Designing a minibinder against 4a-hydroxytetrahydrobiopterin dehydratase

The target is 4a-hydroxytetrahydrobiopterin dehydratase from a Rhodospirillales bacterium.

Target sequence: MIARSTFEVAIVNKDVSRAVEMGGHHPDLADSWAEVNYFEIRANDENDARRKMASRYPPTEGYVIEDVFQIKFAE

Starting binder sequence: MEEIKKKIAELLEEEKKIQIAILDKLIDEVVELYNKLEKEVGLSEEAKELFDEVYIALRRRRTKIEYFFERKIKRVKR

The two are predicted to dock like this:
């Protein structure tokens, strides 16, 4: 396998965002999901990073990937 | 009233575009400076880490600005 790259993935939960905006809470998820959350992941390319993160944070549960970018200068 | 909401949303879209354009220019300049310095003199691993920190900070700020304006414009249009 060729050396993998490190990506940062920005994720928000739009269901949590809506609940907090309406003055309530999501039944299962913390209010912090209404803000953008950042994750680092090793992946072969941007599409691979998106697939891995979507598997863990699926759109059917309200998660939206807002950005994916390679951390690219230092190893 | 509806015309006022539309005007406010248009101004918010314009402000978003300006802020994103500034950030995109800064991001491009960081990458260009990195490439120039790495090519011309070479950068230590510590310097490369600093460039990554700046790049990440700019990309994160860009995402937060897009999300902030997306929500603000939705609220105005309601």
């Amino acid at each position: 396998m060729i050396a993998r790259s490190t990506f940062e993935v920005a994720i928000v939960n739009k269901d949590v965002s809506r609940a907090v905006e309406m003055g309530g809470h999501h039944p299962d998820l913390a209010d912090s999901w209404a803000e953008v959350n950042y994750f680092e992941i090793r992946a072969n390319d941007e599409n691979d990073a998106r697939r891995k993160m979507a598997s863990r944070y699926p759109p059917t549960e309200g998660y939206v990937i807002e950005d994916v970018f390679q951390i690219k200068f230092a190893e | 009233m509806e015309e006022i909401k539309k005007k406010i949303a248009e101004l918010l879209e314009e402000e978003k575009k300006i802020q994103i354009a500034i950030l995109d220019k800064l991001i491009d300049e960081v990458v260009e400076l990195y490439n120039k310095l790495e090519k011309e003199v070479g950068l230590s691993e510590e310097a490369k880490e600093l460039f990554d920190e700046v790049y990440i900070a700019l990309r994160r700020r860009r995402t937060k600005i897009e999300y902030f304006f997306e929500r603000k414009i939705k609220r105005v249009k309601r």

All structures and binding effects described here come from computation, not from measurement.

1. The starting binder is the first template, meaning the best design so far, and receives K64→D. K64, in its second helix, rests against target Y38. The predicted effect on binding is an improvement. D64 hydrogen-bonds to Y38, and the likely reason for the gain is that a short carboxylate makes a good partner for a tyrosine hydroxyl. This candidate becomes the template.

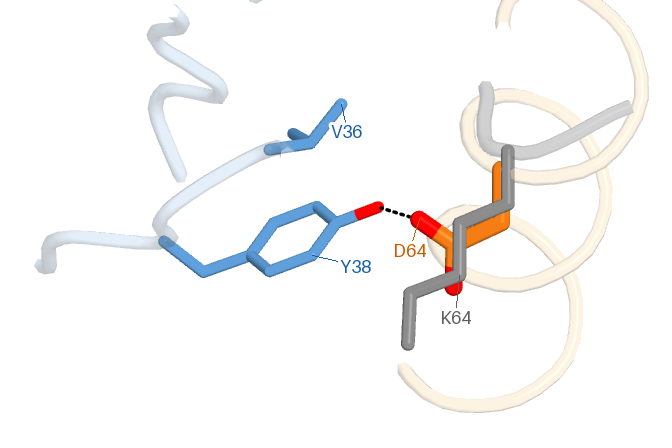
K64→D beside target V36 and Y38, with the old side chain in gray, the new one in orange and target residues in blue. Only one of the repeated predictions is pictured each time, with dashes for its possible hydrogen bonds; the discussion ignores those that don't recur across predictions.

2. The next candidate carries Y34→H/R59→K/E70→R. Binder Y34, in the first helix, touches target F73. In the second helix, R59 forms a salt bridge with target D67 and lies against F69, while E70 pairs with target K14 but sits near the like-charged E66. Predicted affinity is about the same as the template's. H34 and K59 keep their aromatic neighbors, the bridge to D67 disappears, and R70 pairs with target E66. Losses and gains may cancel, and the template stays.

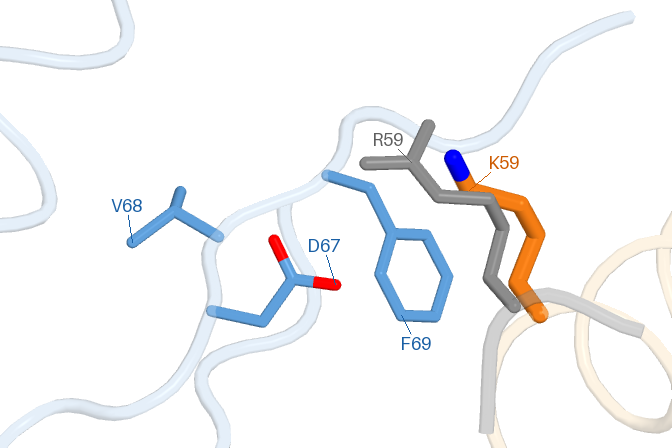
R59→K with target D67, V68 and F69.

3. I65→T/Y67→H/R71→Q alters three positions in the second helix. I65 has no steady target contact, and R71 only grazes target S17, E21 and A34. Y67 lies against target V12 and V36 and hydrogen-bonds to S17 and the A34 backbone. The combination is neutral for predicted affinity. H67 keeps the contacts with target A34 and V36 and adds E35, while Q71 takes over the bond to S17, perhaps compensating for the smaller ring. None of the three is kept.

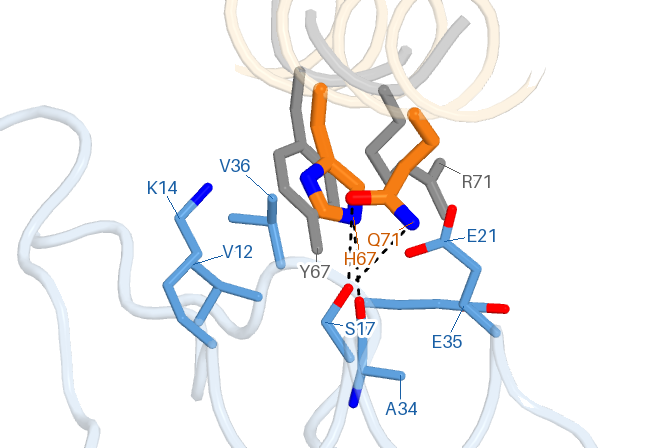
Y67→H and R71→Q with target residues including V12, S17, A34 and V36.

4. E70→D shortens the binder side chain that sits between target K14 and E66. This mutation is predicted to leave binding as it is. D70 makes no steady target contact, so an attraction and a repulsion vanish together, which may explain the lack of effect. The template keeps E70.

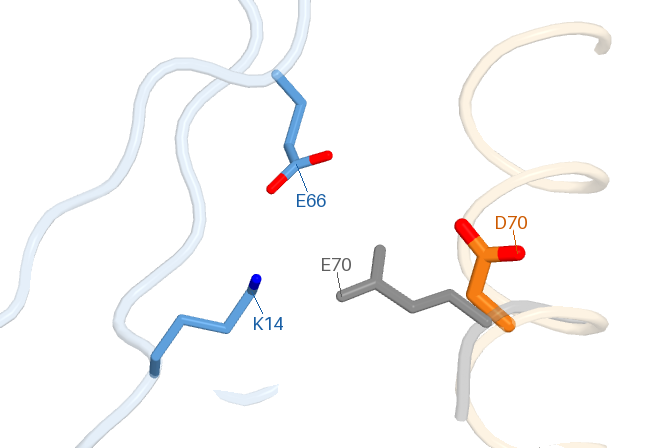
E70→D with target K14 and E66.

5. K48→I replaces a second-helix lysine that lies against F73 and A74 in the target's C-terminal tail. With this mutation, the binder is expected to bind less tightly. It adopts a different pose, with I48 against target R4 and R42. Lysine's long, flexible chain may fit along the tail in a way that branched isoleucine cannot. K48 stays.

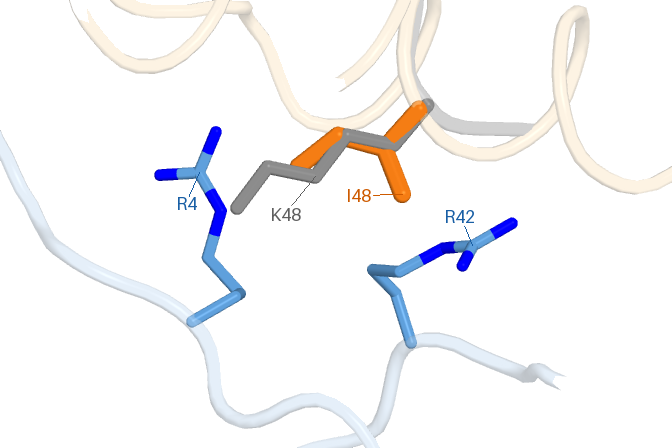
K48→I in an overlay with target R4 and R42.

6. V31→T/R59→A/Y67→W touches both helices. Binder V31 just brushes target F73, R59 engages target D67 and F69, and Y67 sits by target V12, S17, A34 and V36. The effect on predicted binding is a large reduction. No reliable pose emerges, so there are no new contacts to interpret. Alanine gives up arginine's reach and charge, and tryptophan may crowd its site, but the three effects cannot be separated. The candidate is dropped.

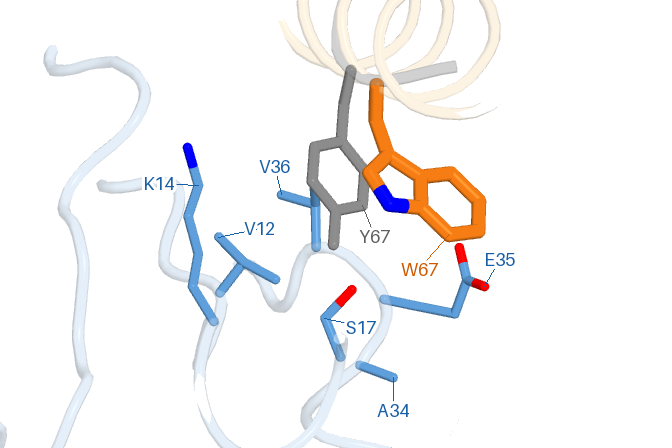
Y67→W in an overlay with target residues including V12, S17, A34 and V36.

7. E49→L/R59→N/Y67→F changes binder E49, which touches target A74, along with the same R59 and Y67. Predicted affinity is far lower than the template's. The pose shifts: L49 grazes target R4, N59 grazes target F39 and E40, and F67 meets target L29. Binder Y55 and I56 also lose their hold on target F69. Removing arginine's charge and tyrosine's hydroxyl together may leave too little to position the helix, though no single mutation can be blamed. The template stands.

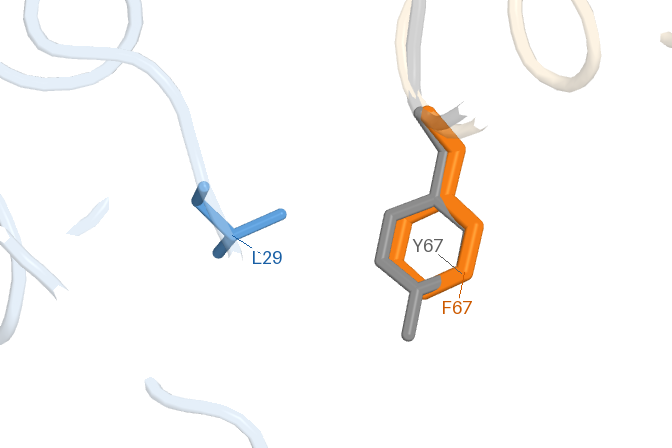
Y67→F in an overlay with target L29.

8. I18→A trims a first-helix residue that has no steady contact with the target. The substitution is neutral for computed affinity. A18 makes no contact either, as suits a position away from the interface. A salt bridge appears elsewhere, between binder R78 and target E21, without a noticeable benefit. The mutation is not kept.

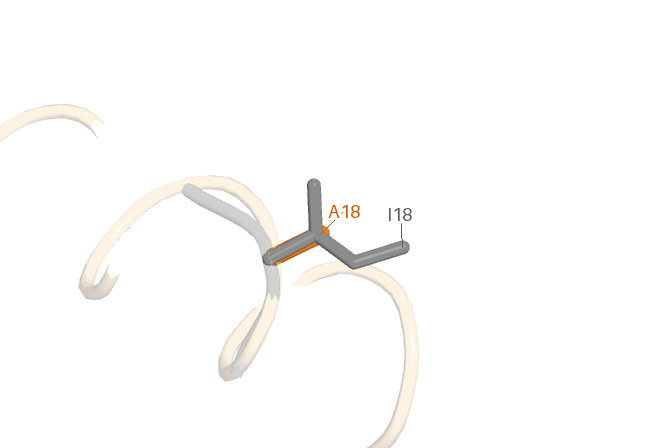
I18→A, with no target residue close enough to be drawn.

9. In K48→I/I56→T/R60→S, all three sites belong to the second helix. K48 lines the target's tail, and I56 nestles against target F69 and I71. R60 forms a salt bridge with target E8, lies against Y38 and shares a backbone hydrogen bond with it. These mutations are predicted to weaken binding greatly, and no dependable pose is found. K48→I is already unfavorable alone, and losing hydrophobic bulk at 56 and charge at 60 plausibly adds to the damage. The template is unchanged.

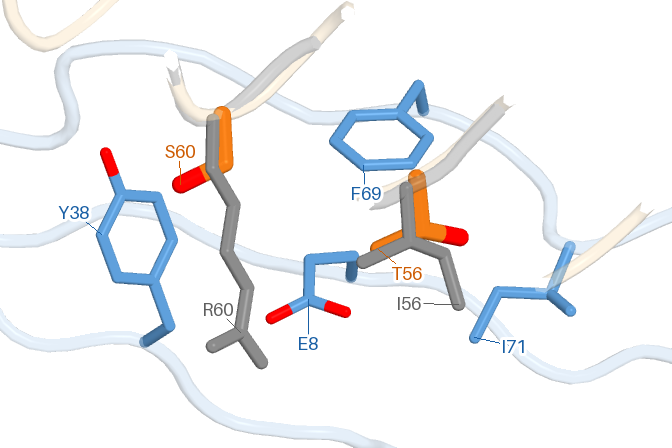
I56→T and R60→S in an overlay with target E8, Y38, F69 and I71.

10. E45→Q/Y67→H/K74→R spans the second helix. Binder E45 hydrogen-bonds to the backbone of target E75, Y67 contacts target V12, S17, A34 and V36, and K74 has no steady partner. With these mutations, the binder is expected to bind more tightly. Q45 bonds to the backbone of target A74, and H67 retains target A34 and V36. R74 forms a salt bridge with target E21, as does binder R78. The added charge pairing may help, as may removing a negative charge near the target's acidic end, but neither is tested alone. This candidate becomes the template.

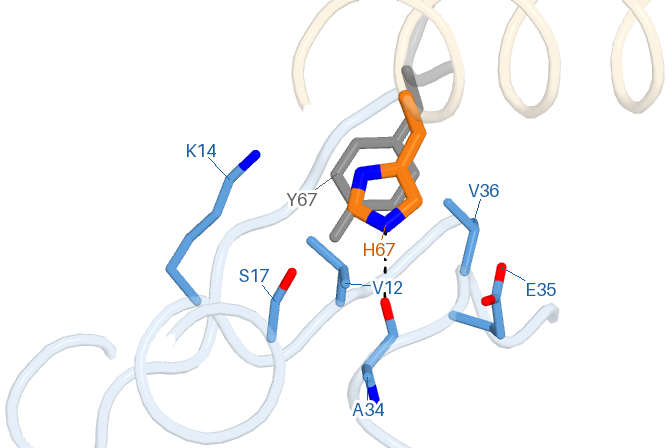
Y67→H with target residues including V12, S17, A34 and V36.

11. R71→Q is now tried by itself. In the current template, binder R71 forms a salt bridge with target E35. The mutation does essentially nothing to predicted binding. Q71 hydrogen-bonds to target S17 instead, so one polar contact apparently stands in for another. R71 remains.

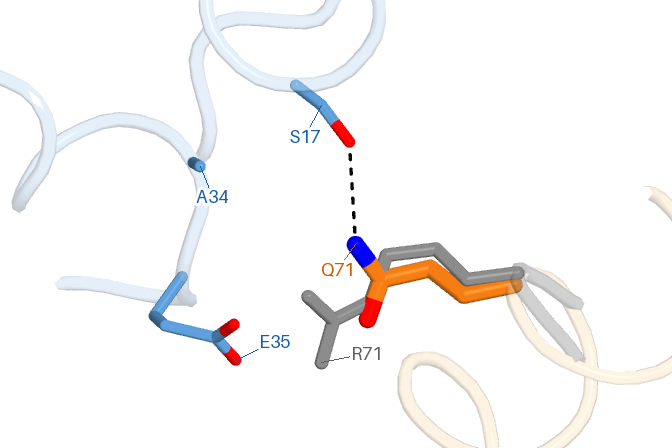
R71→Q with target S17, A34 and E35.

12. The next candidate is V31→T/K48→E/R59→A. Binder V31 brushes target F73, K48 lies along target F73 and A74, and R59 engages target D67 and F69. Its modelled affinity is far below the template's, and it has no trustworthy pose. E48 could be repelled by the target's acidic end. However, V31→T and R59→A also occur in candidate 6, which fares similarly, so the charge reversal need not be the cause. All three are discarded.

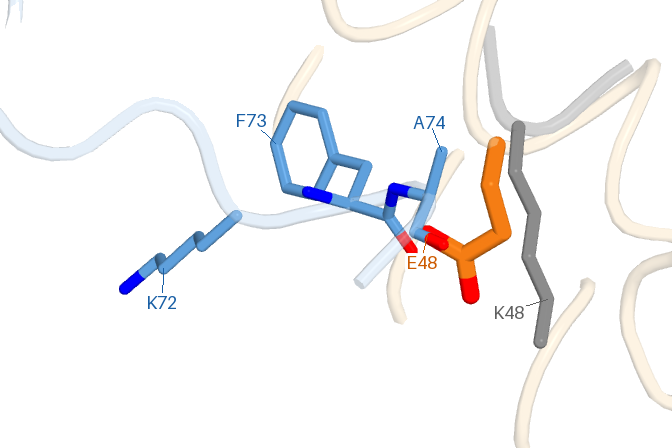
K48→E in an overlay with target K72, F73 and A74.

13. T63→V swaps a hydroxyl for a methyl group where the second helix meets target V36. The substitution is neutral with respect to predicted affinity. V63 keeps that contact and also touches target A10, E66 and D67. Two of these new neighbors are charged and may offer little to a nonpolar side chain, a reminder that more contacts need not mean a better design. The template keeps T63.

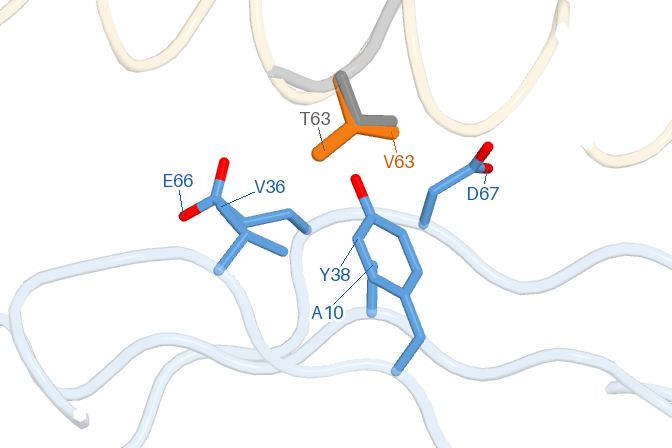
T63→V with target A10, V36, Y38, E66 and D67.

14. R59→L changes only the binder arginine that pairs with target D67 and lies against F69. This mutation is predicted to weaken binding. L59 still touches target F69 but cannot form the salt bridge. Binder Y55 and I56 lose F69, and Y34 loses a hydrogen bond to the backbone of target F73, despite new contacts with target K72. Lysine also lacks the bridge in candidate 2, yet is tolerated there alongside other mutations. A long, positive side chain may therefore matter more than the bridge itself. R59 stays.

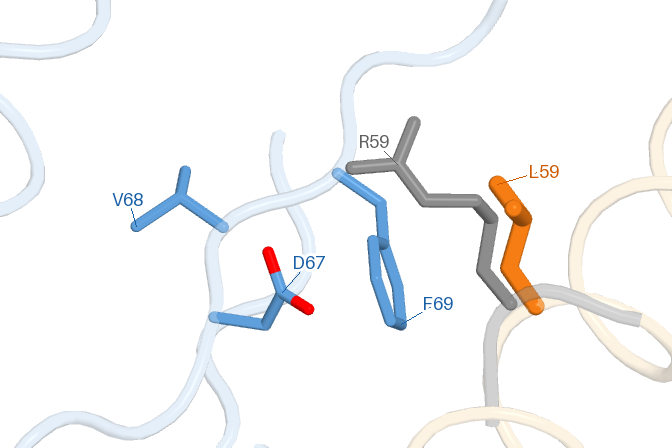
R59→L with target D67, V68 and F69.

15. V31→I/Q45→M/R60→Q involves binder V31 at the edge of target F73, Q45 bonded to the backbone of target A74, and R60 against target E8 and Y38. With these mutations, the binder is expected to bind far less tightly, and no convincing pose is obtained. Glutamine cannot form a salt bridge, and methionine lacks an amide for hydrogen bonding. Candidate 9 also replaces R60, which casts suspicion on that position without isolating it. The template is retained.

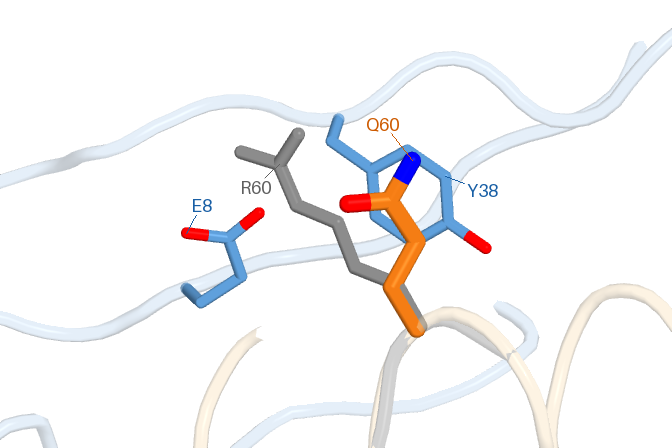
R60→Q in an overlay with target E8 and Y38.

16. R78→Q changes the binder's C-terminal residue, which sits beyond the helix and forms a salt bridge with target E21. The predicted effect on binding is negligible. Q78 only skims E21. A bridge from a mobile chain end is probably worth little, particularly when binder R74 can pair with the same glutamate. R78 is left in place.

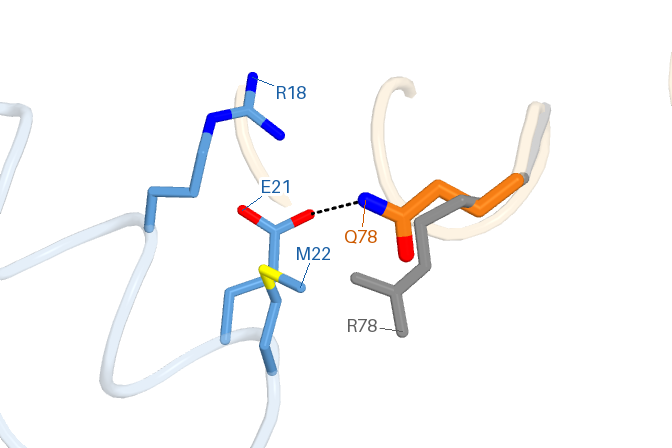
R78→Q with target R18, E21 and M22.

17. K6→R exchanges one positive residue for another in the first helix, where K6 has no steady target contact. Computed affinity appears to match the template's. R6 also stays clear of the target, which probably explains the result, and small contact changes around target E66 and M22 make no evident difference. The mutation is not carried forward.

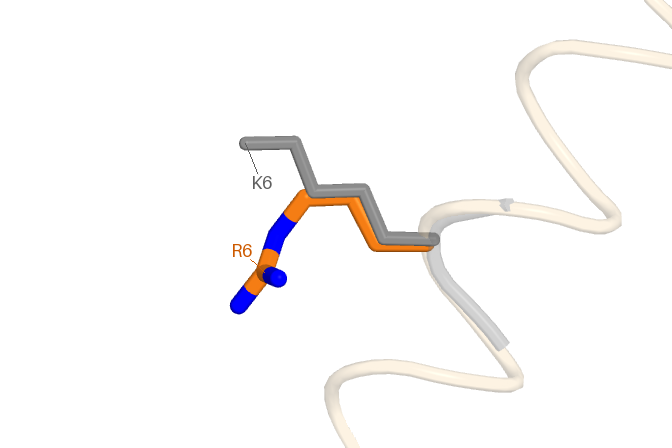
K6→R, with no target residue close enough to be drawn.

18. H67→N replaces the binder histidine that touches target V36 and hydrogen-bonds to the A34 backbone. The substitution is neutral for predicted affinity. N67 keeps the V36 contact but loses the hydrogen bond, suggesting that neither that bond nor a ring is essential in this template. H67 stays.

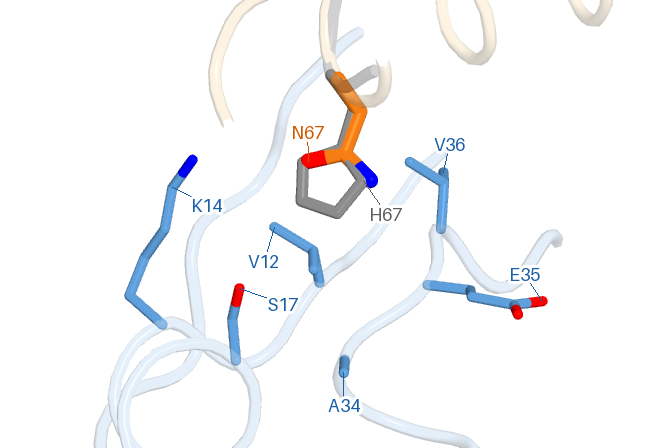
H67→N with target residues including A34, E35 and V36.

The best design overall is candidate 10, which carries E45→Q/K64→D/Y67→H/K74→R relative to the start. It is predicted to bind far better than the starting binder, with a confidently modelled interface.

Final binder sequence: MEEIKKKIAELLEEEKKIQIAILDKLIDEVVELYNKLEKEVGLSQEAKELFDEVYIALRRRRTDIEHFFERKIRRVKR

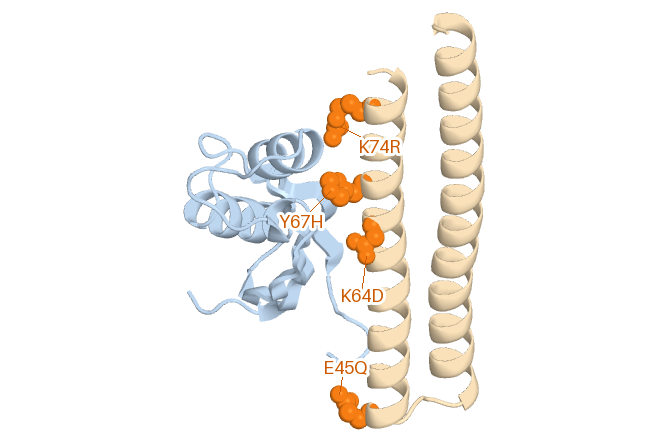
The final complex, with the target in pale blue, the binder in pale orange and side chains that differ from the start as orange spheres.

For this target, the predictions favor a long helix that holds the C-terminal tail and continues across the neighboring strands. Binder Y34, K48, F51, D52 and Y55 surround target F73, with D52 hydrogen-bonding to the tail's backbone, while Y55 and hydrophobic I56 cover target F69. F51, D52 and Y55 are never mutated, so their importance is inferred from structure alone. In the middle, the predictions favor long, positive side chains at binder positions 59 and 60, facing target D67 and E8, and aspartate at 64 to hydrogen-bond with target Y38. K64→D is the only gain traced to a single mutation.

Toward the ends of the helix, the favored combination is Q45 by the target's tail, H67 against target V36 and R74 opposite target E21. Binder positions 63, 67, 70, 71 and 78 each tolerate a modest change without a predicted gain. The clearest things to avoid are isoleucine in place of K48 and leucine in place of R59. Shrinking I56, neutralizing R60 or placing tryptophan or phenylalanine at 67 also calls for caution, although these changes are seen only in combinations.